# Minibinder mutants against a response regulatory domain

The target is a response regulatory domain-containing protein.

Target sequence: MTEAALQDCRILIAEDEYLIATDLAEALTQDNAVILGPVPRVADALSLIESGTRIDLAVLDVNLCGDMAFPVADALAAQRIPFAFATGYDGWAIPARFANVPRLVKPFRPDRLRSALKSLLPPSR

Starting minibinder: QPYGENFSKEEKLKSSARFANKYPDRIIKGYRREILGEEEEPEEEAEENLRLFRLYLRYLRLLRQ

Predicted starting complex, target first:
């Protein structure tokens, strides 16, 4: 059951660096996930979350075009959608309320990305 | 090109130029390993460098458009 954990999983990607965003999307598509976005801005991500579309997971860069992604993280948490932060070495502090949220260091390795996201999904019923 | 619909052409070029300037030494290591067969580094690091080099090739393709 967990072997197909990302198959048909709907994953929001919020990332403002186009090449990194496409790299993430392509890696997850190889696992048969459905990609929502990628979107580069907080407002675009919030619009998707508020649209009522089903989102199973999200990957968020902490800085989206100069705006912090924490409002996006709060919106995901409010809907109980699991997510991970994508971080570089740019040094942004993540608030304590997100201490238990996994951090994925860029550039991504597909196996580490896959493992981290699978660990966020609930166990099979 | 897939996954680019939420990015303007200017955003694609600008963010990709930032990427190209962020990892120059690792991009060179990826080039040396993939093209020249020369660089020796830990296997995990080598895989990351190859990904960065392949993304750099995509940047060069964006510049040609």
């Amino acid at each position: 059951m967990t072997e197909a954990a990302l198959q048909d999983c709907r994953i929001l990607i919020a990332e403002d660096e186009y090449l990194i965003a496409t790299d993430l999307a392509e890696a997850l598509t190889q696992d048969n996930a459905v990609i929502l976005g990628p979107v580069p801005r907080v407002a675009d991500a919030l619009s998707l979350i508020e649209s009522g579309t089903r989102i199973d997971l999200a990957v968020l860069d902490v800085n989206l075009c100069g705006d912090m992604a924490f409002p996006v993280a709060d919106a995901l948490a409010a809907q109980r959608i699991p997510f991970a932060f994508a971080t570089g070495y740019d040094g942004w502090a993540i608030p304590a309320r997100f201490a238990n949220v996994p951090r994925l260091v860029k550039p991504f390795r597909p196996d580490r990305l896959r493992s981290a996201l699978k660990s966020l999904l609930p166990p099979s019923r | 090109q897939p996954y680019g619909e939420n990015f303007s052409k200017e955003e694609k070029l600008k963010s990709s130029a930032r990427f190209a300037n962020k990892y120059p030494d690792r991009i060179i290591k990826g080039y040396r390993r993939e093209i020249l067969g020369e660089e020796e580094e830990p296997e995990e690091e080598a895989e990351e460098n190859l990904r960065l080099f392949r993304l750099y090739l995509r940047y060069l393709r964006l510049l040609r458009q």

All structures and outcomes here are computed, with each verdict resting on a predicted interface rather than a laboratory measurement.

## 1. Tyr3Phe + Glu48Ile

This pair is predicted to improve binding greatly, and both mutations are carried forward. In the binder's N-terminal loop, Phe3 gives up a hydrogen bond to target Thr29 but still lies against Ala25, Glu26, Ile35 and Pro38. In its third helix, Glu48 contacts only target Arg109, whereas Ile48 also reaches Pro107 and Phe108. Binder Arg26 settles against that proline too. A hydrophobic side chain plausibly suits this target loop, though neither mutation is tested alone.

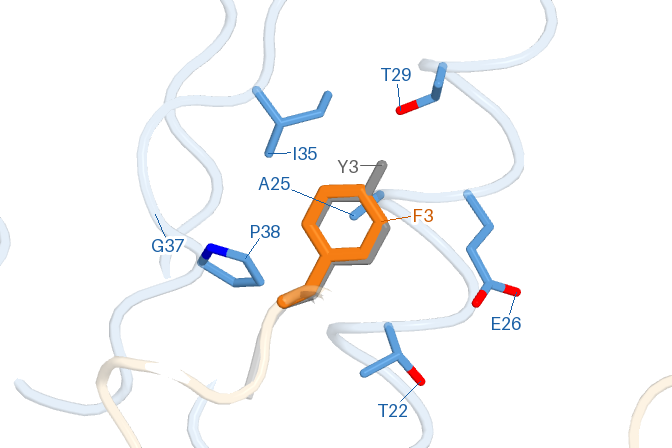
Tyr3Phe near target Ala25, Glu26, Thr29, Ile35 and Pro38, with the old side chain gray, the new one orange and target residues blue. Throughout, dashed lines are the polar contacts of just the one model drawn; the description keeps to bonds found in a majority of the models.

## 2. Glu11Lys + Arg51Leu

The result is a large predicted loss against the best design so far. Two salt bridges disappear: Glu11, in the binder's first helix, to target Arg41, and Arg51, in its third, to target Asp23. The replacements only graze the target, so little appears to compensate for the missing charge pairs.

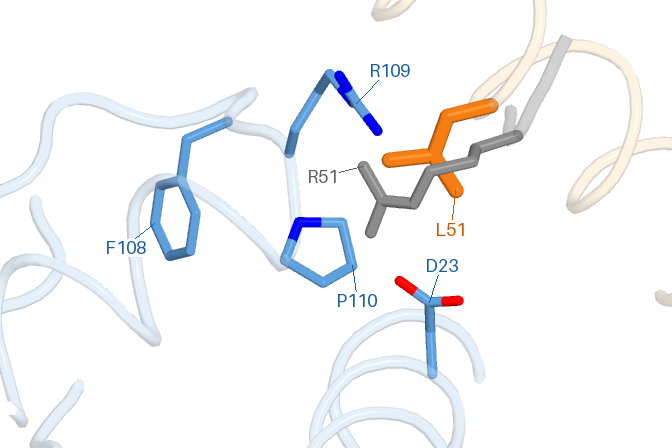
Arg51Leu beside target Asp23, Phe108, Arg109 and Pro110.

## 3. Glu47Val + Leu62Val

Predicted affinity is much lower. Binder Val47 still touches target Arg109 but cannot form glutamate's salt bridge, and binder Glu44 loses its bridge to the same arginine. Farther along the third helix, Val62 seems too short to cover target Tyr18 as leucine does.

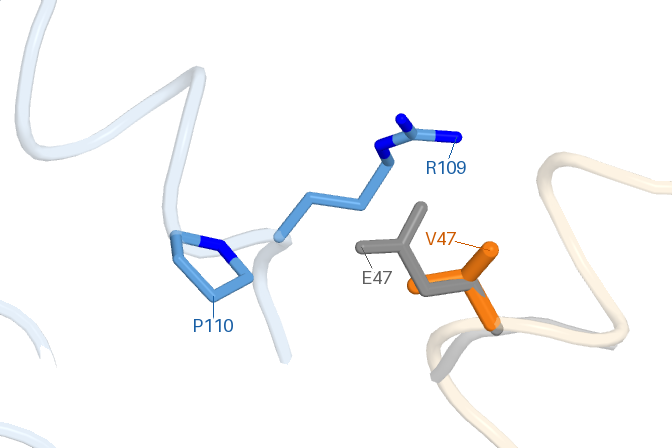
Glu47Val with target Arg109 and Pro110.

## 4. Lys12Gln + Pro42Asp

These mutations are predicted to be harmless, but bring no clear gain and are not kept. Binder Gln12 rests on target Tyr18 just as lysine does, suggesting that this contact needs no positive charge. Position 42, in a binder loop, has no lasting contact with the target in either form.

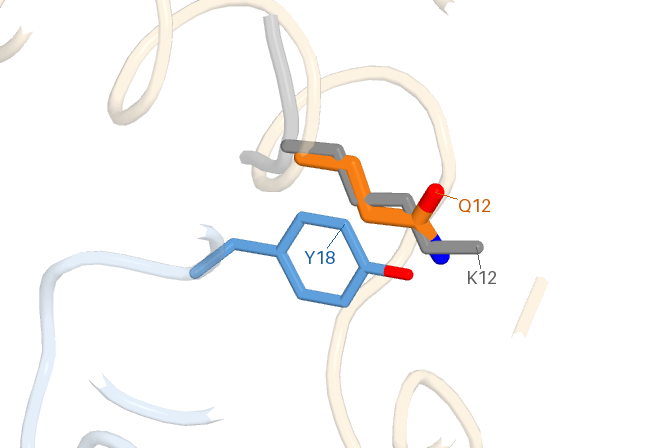
Lys12Gln next to target Tyr18.

## 5. Lys22Arg + Glu44Ala + Glu47Arg + Leu55Ile

The combination is predicted to impair binding. Binder Arg22 preserves the salt bridge to target Glu17, and binder Ile55 adds target Leu19 to its contact with Asp23. However, target Arg109 loses both acidic partners and now faces another positive charge, binder Arg47. That reversal is a likely cause of the decline.

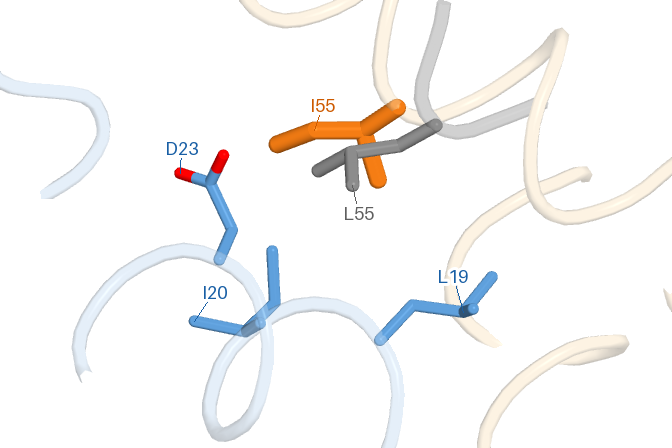
Leu55Ile among target Leu19, Ile20 and Asp23.

## 6. Phe7Met + Lys22Arg + Arg51Glu + Arg58Met

This mutant is predicted to be very harmful. It cannot be placed reliably on the target, so only the old contacts offer clues. Binder Phe7 normally sits among target Asp16, Tyr18, Ala21, Pro38 and Pro40, while binder Arg51 and Arg58 pair with target Asp23 and Glu26. The ring and both charges are gone, and the new glutamate may repel that acidic target helix.

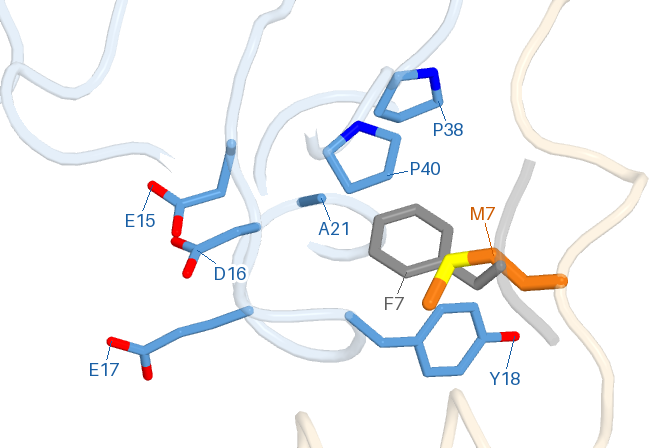
Phe7Met with target Asp16, Tyr18, Ala21, Pro38 and Pro40.

## 7. Pro2Asn + Lys12Gln + Glu39Gly + Arg51Trp

A predicted gain makes this the best design so far, with all four mutations retained. Binder Trp51 trades arginine's salt bridge to target Asp23 for a hydrogen bond, stays on target Pro110 and spreads over Ile20, Phe108 and Arg109. Binder Arg58 takes over the bridge to target Asp23, although binder Glu44 lets go of target Arg109.

Binder positions 2 and 39 make no stable contact, and Gln12 remains on target Tyr18. Tryptophan, with its broad ring and hydrogen bond donor, is therefore the likeliest contributor, though its effect is not isolated.

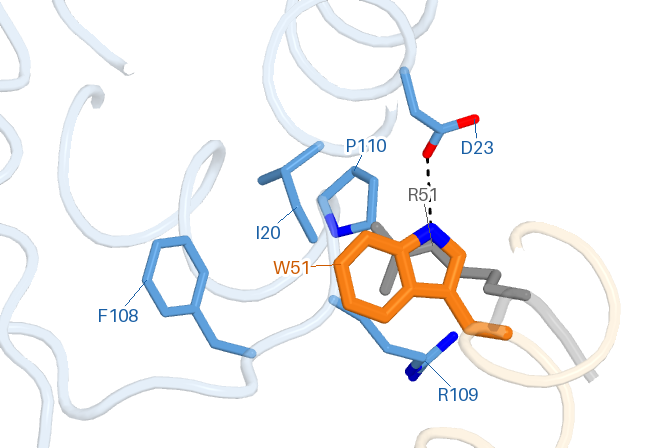
Arg51Trp amid target Ile20, Asp23, Phe108, Arg109 and Pro110.

## 8. Phe7Ala + Phe19Val

Shrinking both side chains is predicted to diminish binding sharply, and no dependable model of the complex results. In the best design so far, Phe7 fills the space between target Tyr18 and Pro38, and binder Phe19 covers target Leu19 and Ile20. Smaller residues probably leave these nonpolar surfaces poorly covered.

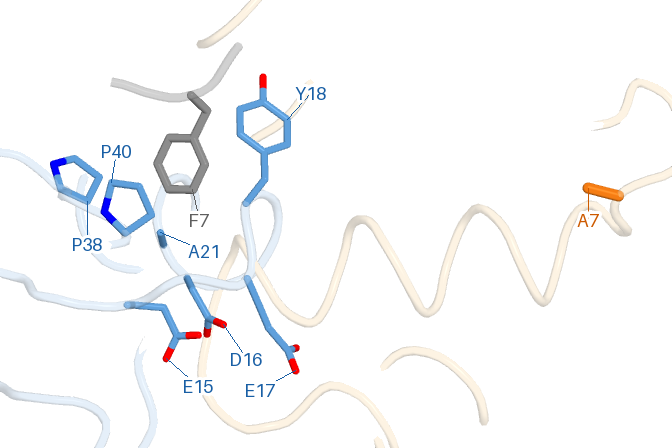
Phe7Ala, superposed on the earlier design's pose, near target Asp16, Tyr18, Pro38 and Pro40.

## 9. Phe7Leu + Ser16Asn + Arg26Tyr + Glu47Asp

Predicted affinity falls steeply. Binder Leu7 keeps target Tyr18 and Pro40 but misses Asp16, Ala21 and Pro38, and neighboring binder Asn6 loses its hydrogen bond to the backbone of target Pro38. The other three replacements retain their partners. This hints that hydrophobicity alone is insufficient at position 7, where a flat ring may help seat the loop.

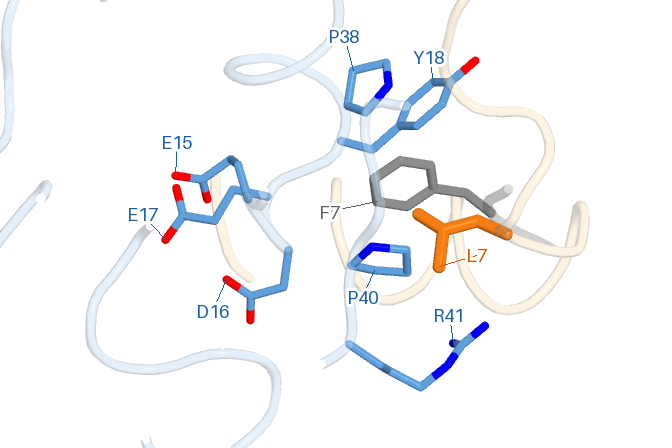
Phe7Leu beside target Asp16, Tyr18, Pro38 and Pro40.

## 10. Gln1Met + Glu11Thr + Arg18Met + Lys22Asn

This set is predicted to be harmful. Binder Gln1 and Arg18 only brush the target beforehand, and the methionines make no persistent contact. The more probable cost lies with binder Thr11 and Asn22, short neutral residues that forfeit the salt bridges to target Arg41 and Glu17.

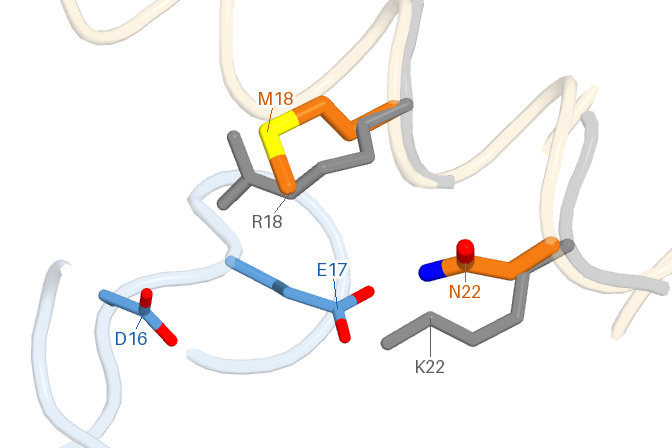
Lys22Asn and Arg18Met with target Asp16 and Glu17.

## 11. Phe7Tyr + Gln12Ile + Lys22Arg + Trp51Tyr

Predicted binding is essentially unchanged, so mutant 7 remains the best design so far. Binder Tyr7 keeps most of phenylalanine's packing and adds a hydrogen bond to the backbone of target Glu15. Binder Tyr51 still hydrogen bonds to target Asp23, though it no longer reaches Ile20 or Phe108. Binder Ile12 and Arg22 stay with target Tyr18 and Glu17, respectively. Each replacement seems to preserve the chemistry its site needs.

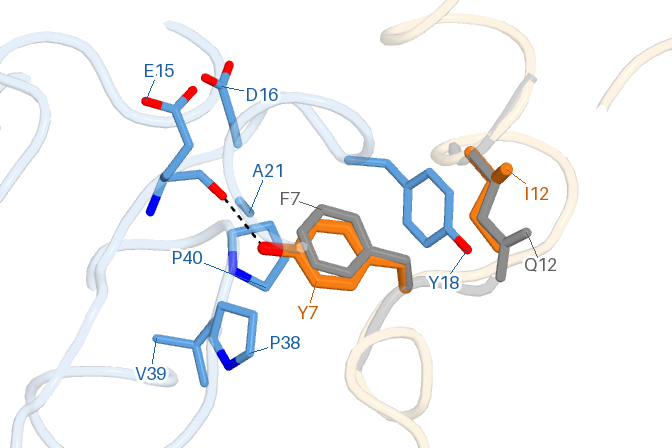
Phe7Tyr and Gln12Ile near target Glu15, Asp16, Tyr18, Pro38 and Pro40.

## 12. Gln12Ile + Tyr23Phe + Glu47Tyr + Leu55Tyr

Together these give a large predicted loss. Binder Tyr47 touches target Arg109 without the former salt bridge. Binder residue 23 moves from target Pro107 to Tyr89, and residue 55 from target Asp23 to Leu19. Binder Ile12 keeps its contact, but Phe19 and Lys22 lose target Leu19 and Glu17, so the bulkier side chains may be shifting the interface.

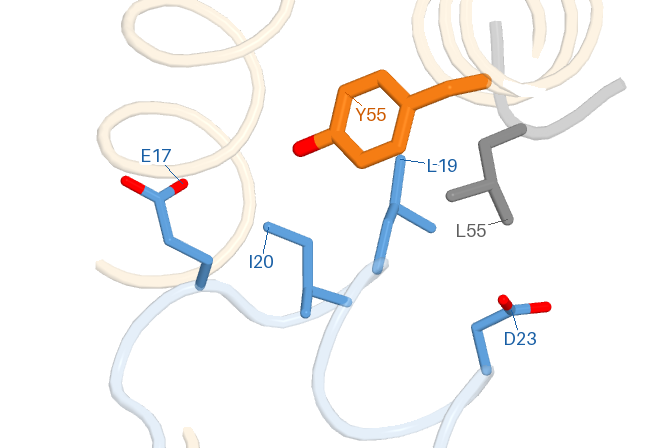
Leu55Tyr with target Glu17, Leu19, Ile20 and Asp23.

## 13. Phe3Gln + Glu11Asp + Ser15Asn + Trp51Lys

The mutant is predicted to impair binding severely. Polar Gln3 leaves the target patch that phenylalanine covers, including Ala25, Ile35 and Pro38. Binder Lys51 pairs with target Asp23 but lacks tryptophan's broad packing. Binder Asp11 still bridges to target Arg41, while Asn15 moves the binder's hydrogen bond from the backbone of target Tyr18 to that of Asp16. These polar contacts apparently cannot substitute for the two rings.

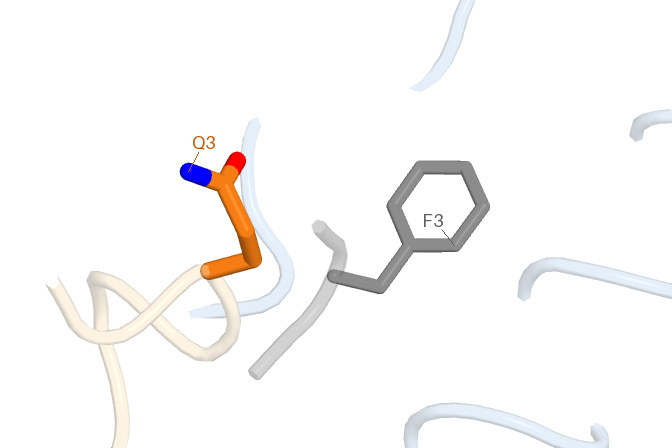
Phe3Gln, with the old binder superposed on the new pose and no target residue near enough to draw.

## 14. Ser15Ala + Tyr23Arg

Predicted affinity is lower. Lacking a hydroxyl, binder Ala15 cannot make serine's hydrogen bond to the backbone of target Tyr18. Binder Arg23 exchanges packing against target Pro107 for a salt bridge to target Glu17, which seems not to repay the two losses.

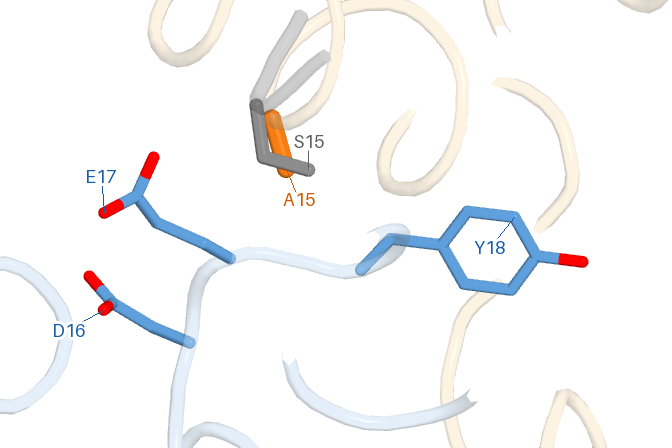
Ser15Ala alongside target Asp16, Glu17 and Tyr18.

## 15. Gln1Met + Ser15Tyr + Ser16Met + Tyr23Val

The predicted loss is large, and the binder's placement is too uncertain to assign new contacts. Binder Ser15 and Ser16 normally lie against target Tyr18 and Leu19, where much bigger residues may not fit. Binder Val23 may also fall short of target Pro107.

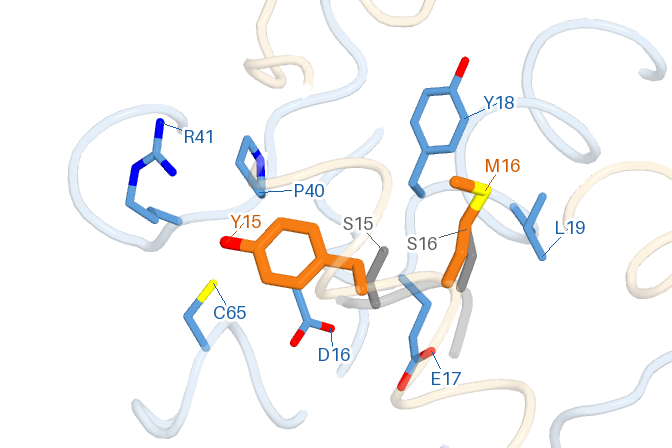
Ser15Tyr and Ser16Met with target Asp16, Glu17, Tyr18 and Leu19.

## 16. Ser16Leu + Phe19Tyr + Arg58Lys + Leu62Gln

These changes are predicted to diminish binding greatly. Binder positions 16 and 19 both lose target Leu19, although the tyrosine stays on target Ile20. Binder Lys58 bridges only to target Glu26, whereas arginine's wider charged group also engages Asp23. Polar Gln62 hardly meets target Tyr18, which leucine covers. The damage may be spread along this target helix.

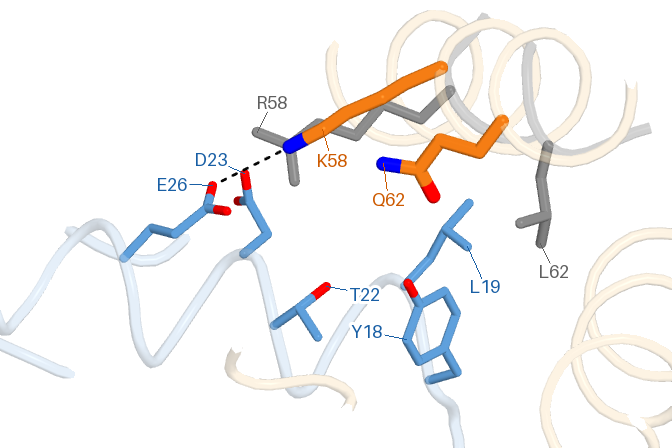
Arg58Lys and Leu62Gln facing target Tyr18, Leu19, Thr22, Asp23 and Glu26.

## 17. Phe3Val + Glu11Arg + Tyr59Leu + Leu62His

Predicted affinity is far lower. Binder Val3 touches target Tyr18 and Pro38 but abandons most of phenylalanine's patch. Binder Arg11 puts a positive charge beside target Arg41, probably turning attraction into repulsion. Binder Leu59 gains packing against target Leu19, while binder His62 only skims target Tyr18.

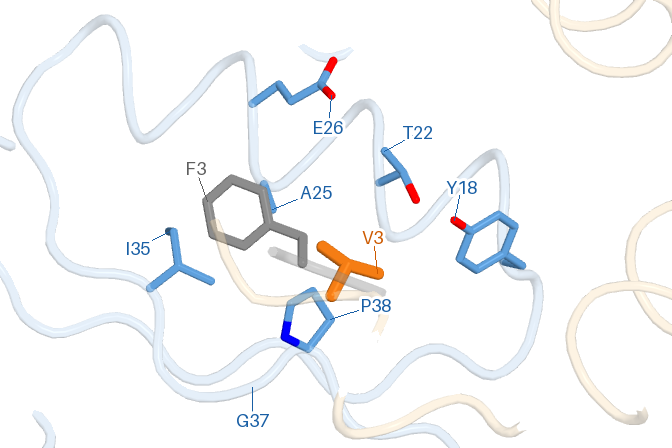
Phe3Val near target Tyr18, Ala25, Glu26, Ile35 and Pro38.

## Final design

Mutant 7 is the best overall, with predicted binding far better than the starting design's. It carries Pro2Asn + Tyr3Phe + Lys12Gln + Glu39Gly + Glu48Ile + Arg51Trp.

Final sequence: QNFGENFSKEEQLKSSARFANKYPDRIIKGYRREILGEGEEPEEEAEINLWLFRLYLRYLRLLRQ

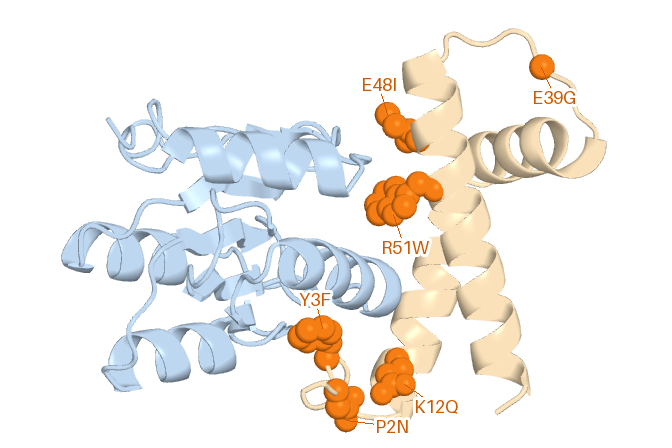
The final complex, with the target pale blue, the binder pale orange and side chains that differ from the start as orange spheres.

## What this target wants from a binder

Every mutant combines several changes, so preferences at single positions are inferences.

The predictions favor aromatic rings on the target's nonpolar patches: phenylalanine at binder position 3 over Ile35 and Pro38, phenylalanine or tyrosine at 7 beside Tyr18 and Pro40, and phenylalanine at 19 over Leu19 and Ile20. At 51 they favor tryptophan or tyrosine, which pack against target Pro110 while hydrogen bonding to Asp23. Binder Ile48 and Tyr23 add packing on target Pro107, as binder Leu62 does on target Tyr18.

Around these, the predictions favor complementary charges: glutamates at 11 and 47 for target Arg41 and Arg109, lysine or arginine at 22 for target Glu17, and arginine at 58 for target Asp23 and Glu26. Small serines suit binder positions 15 and 16, while 12 tolerates lysine, glutamine or isoleucine.

The predictions argue against swapping the interface rings for nonaromatic residues, enlarging the two serines, and neutralizing or reversing the charges that face target Arg41 and Arg109.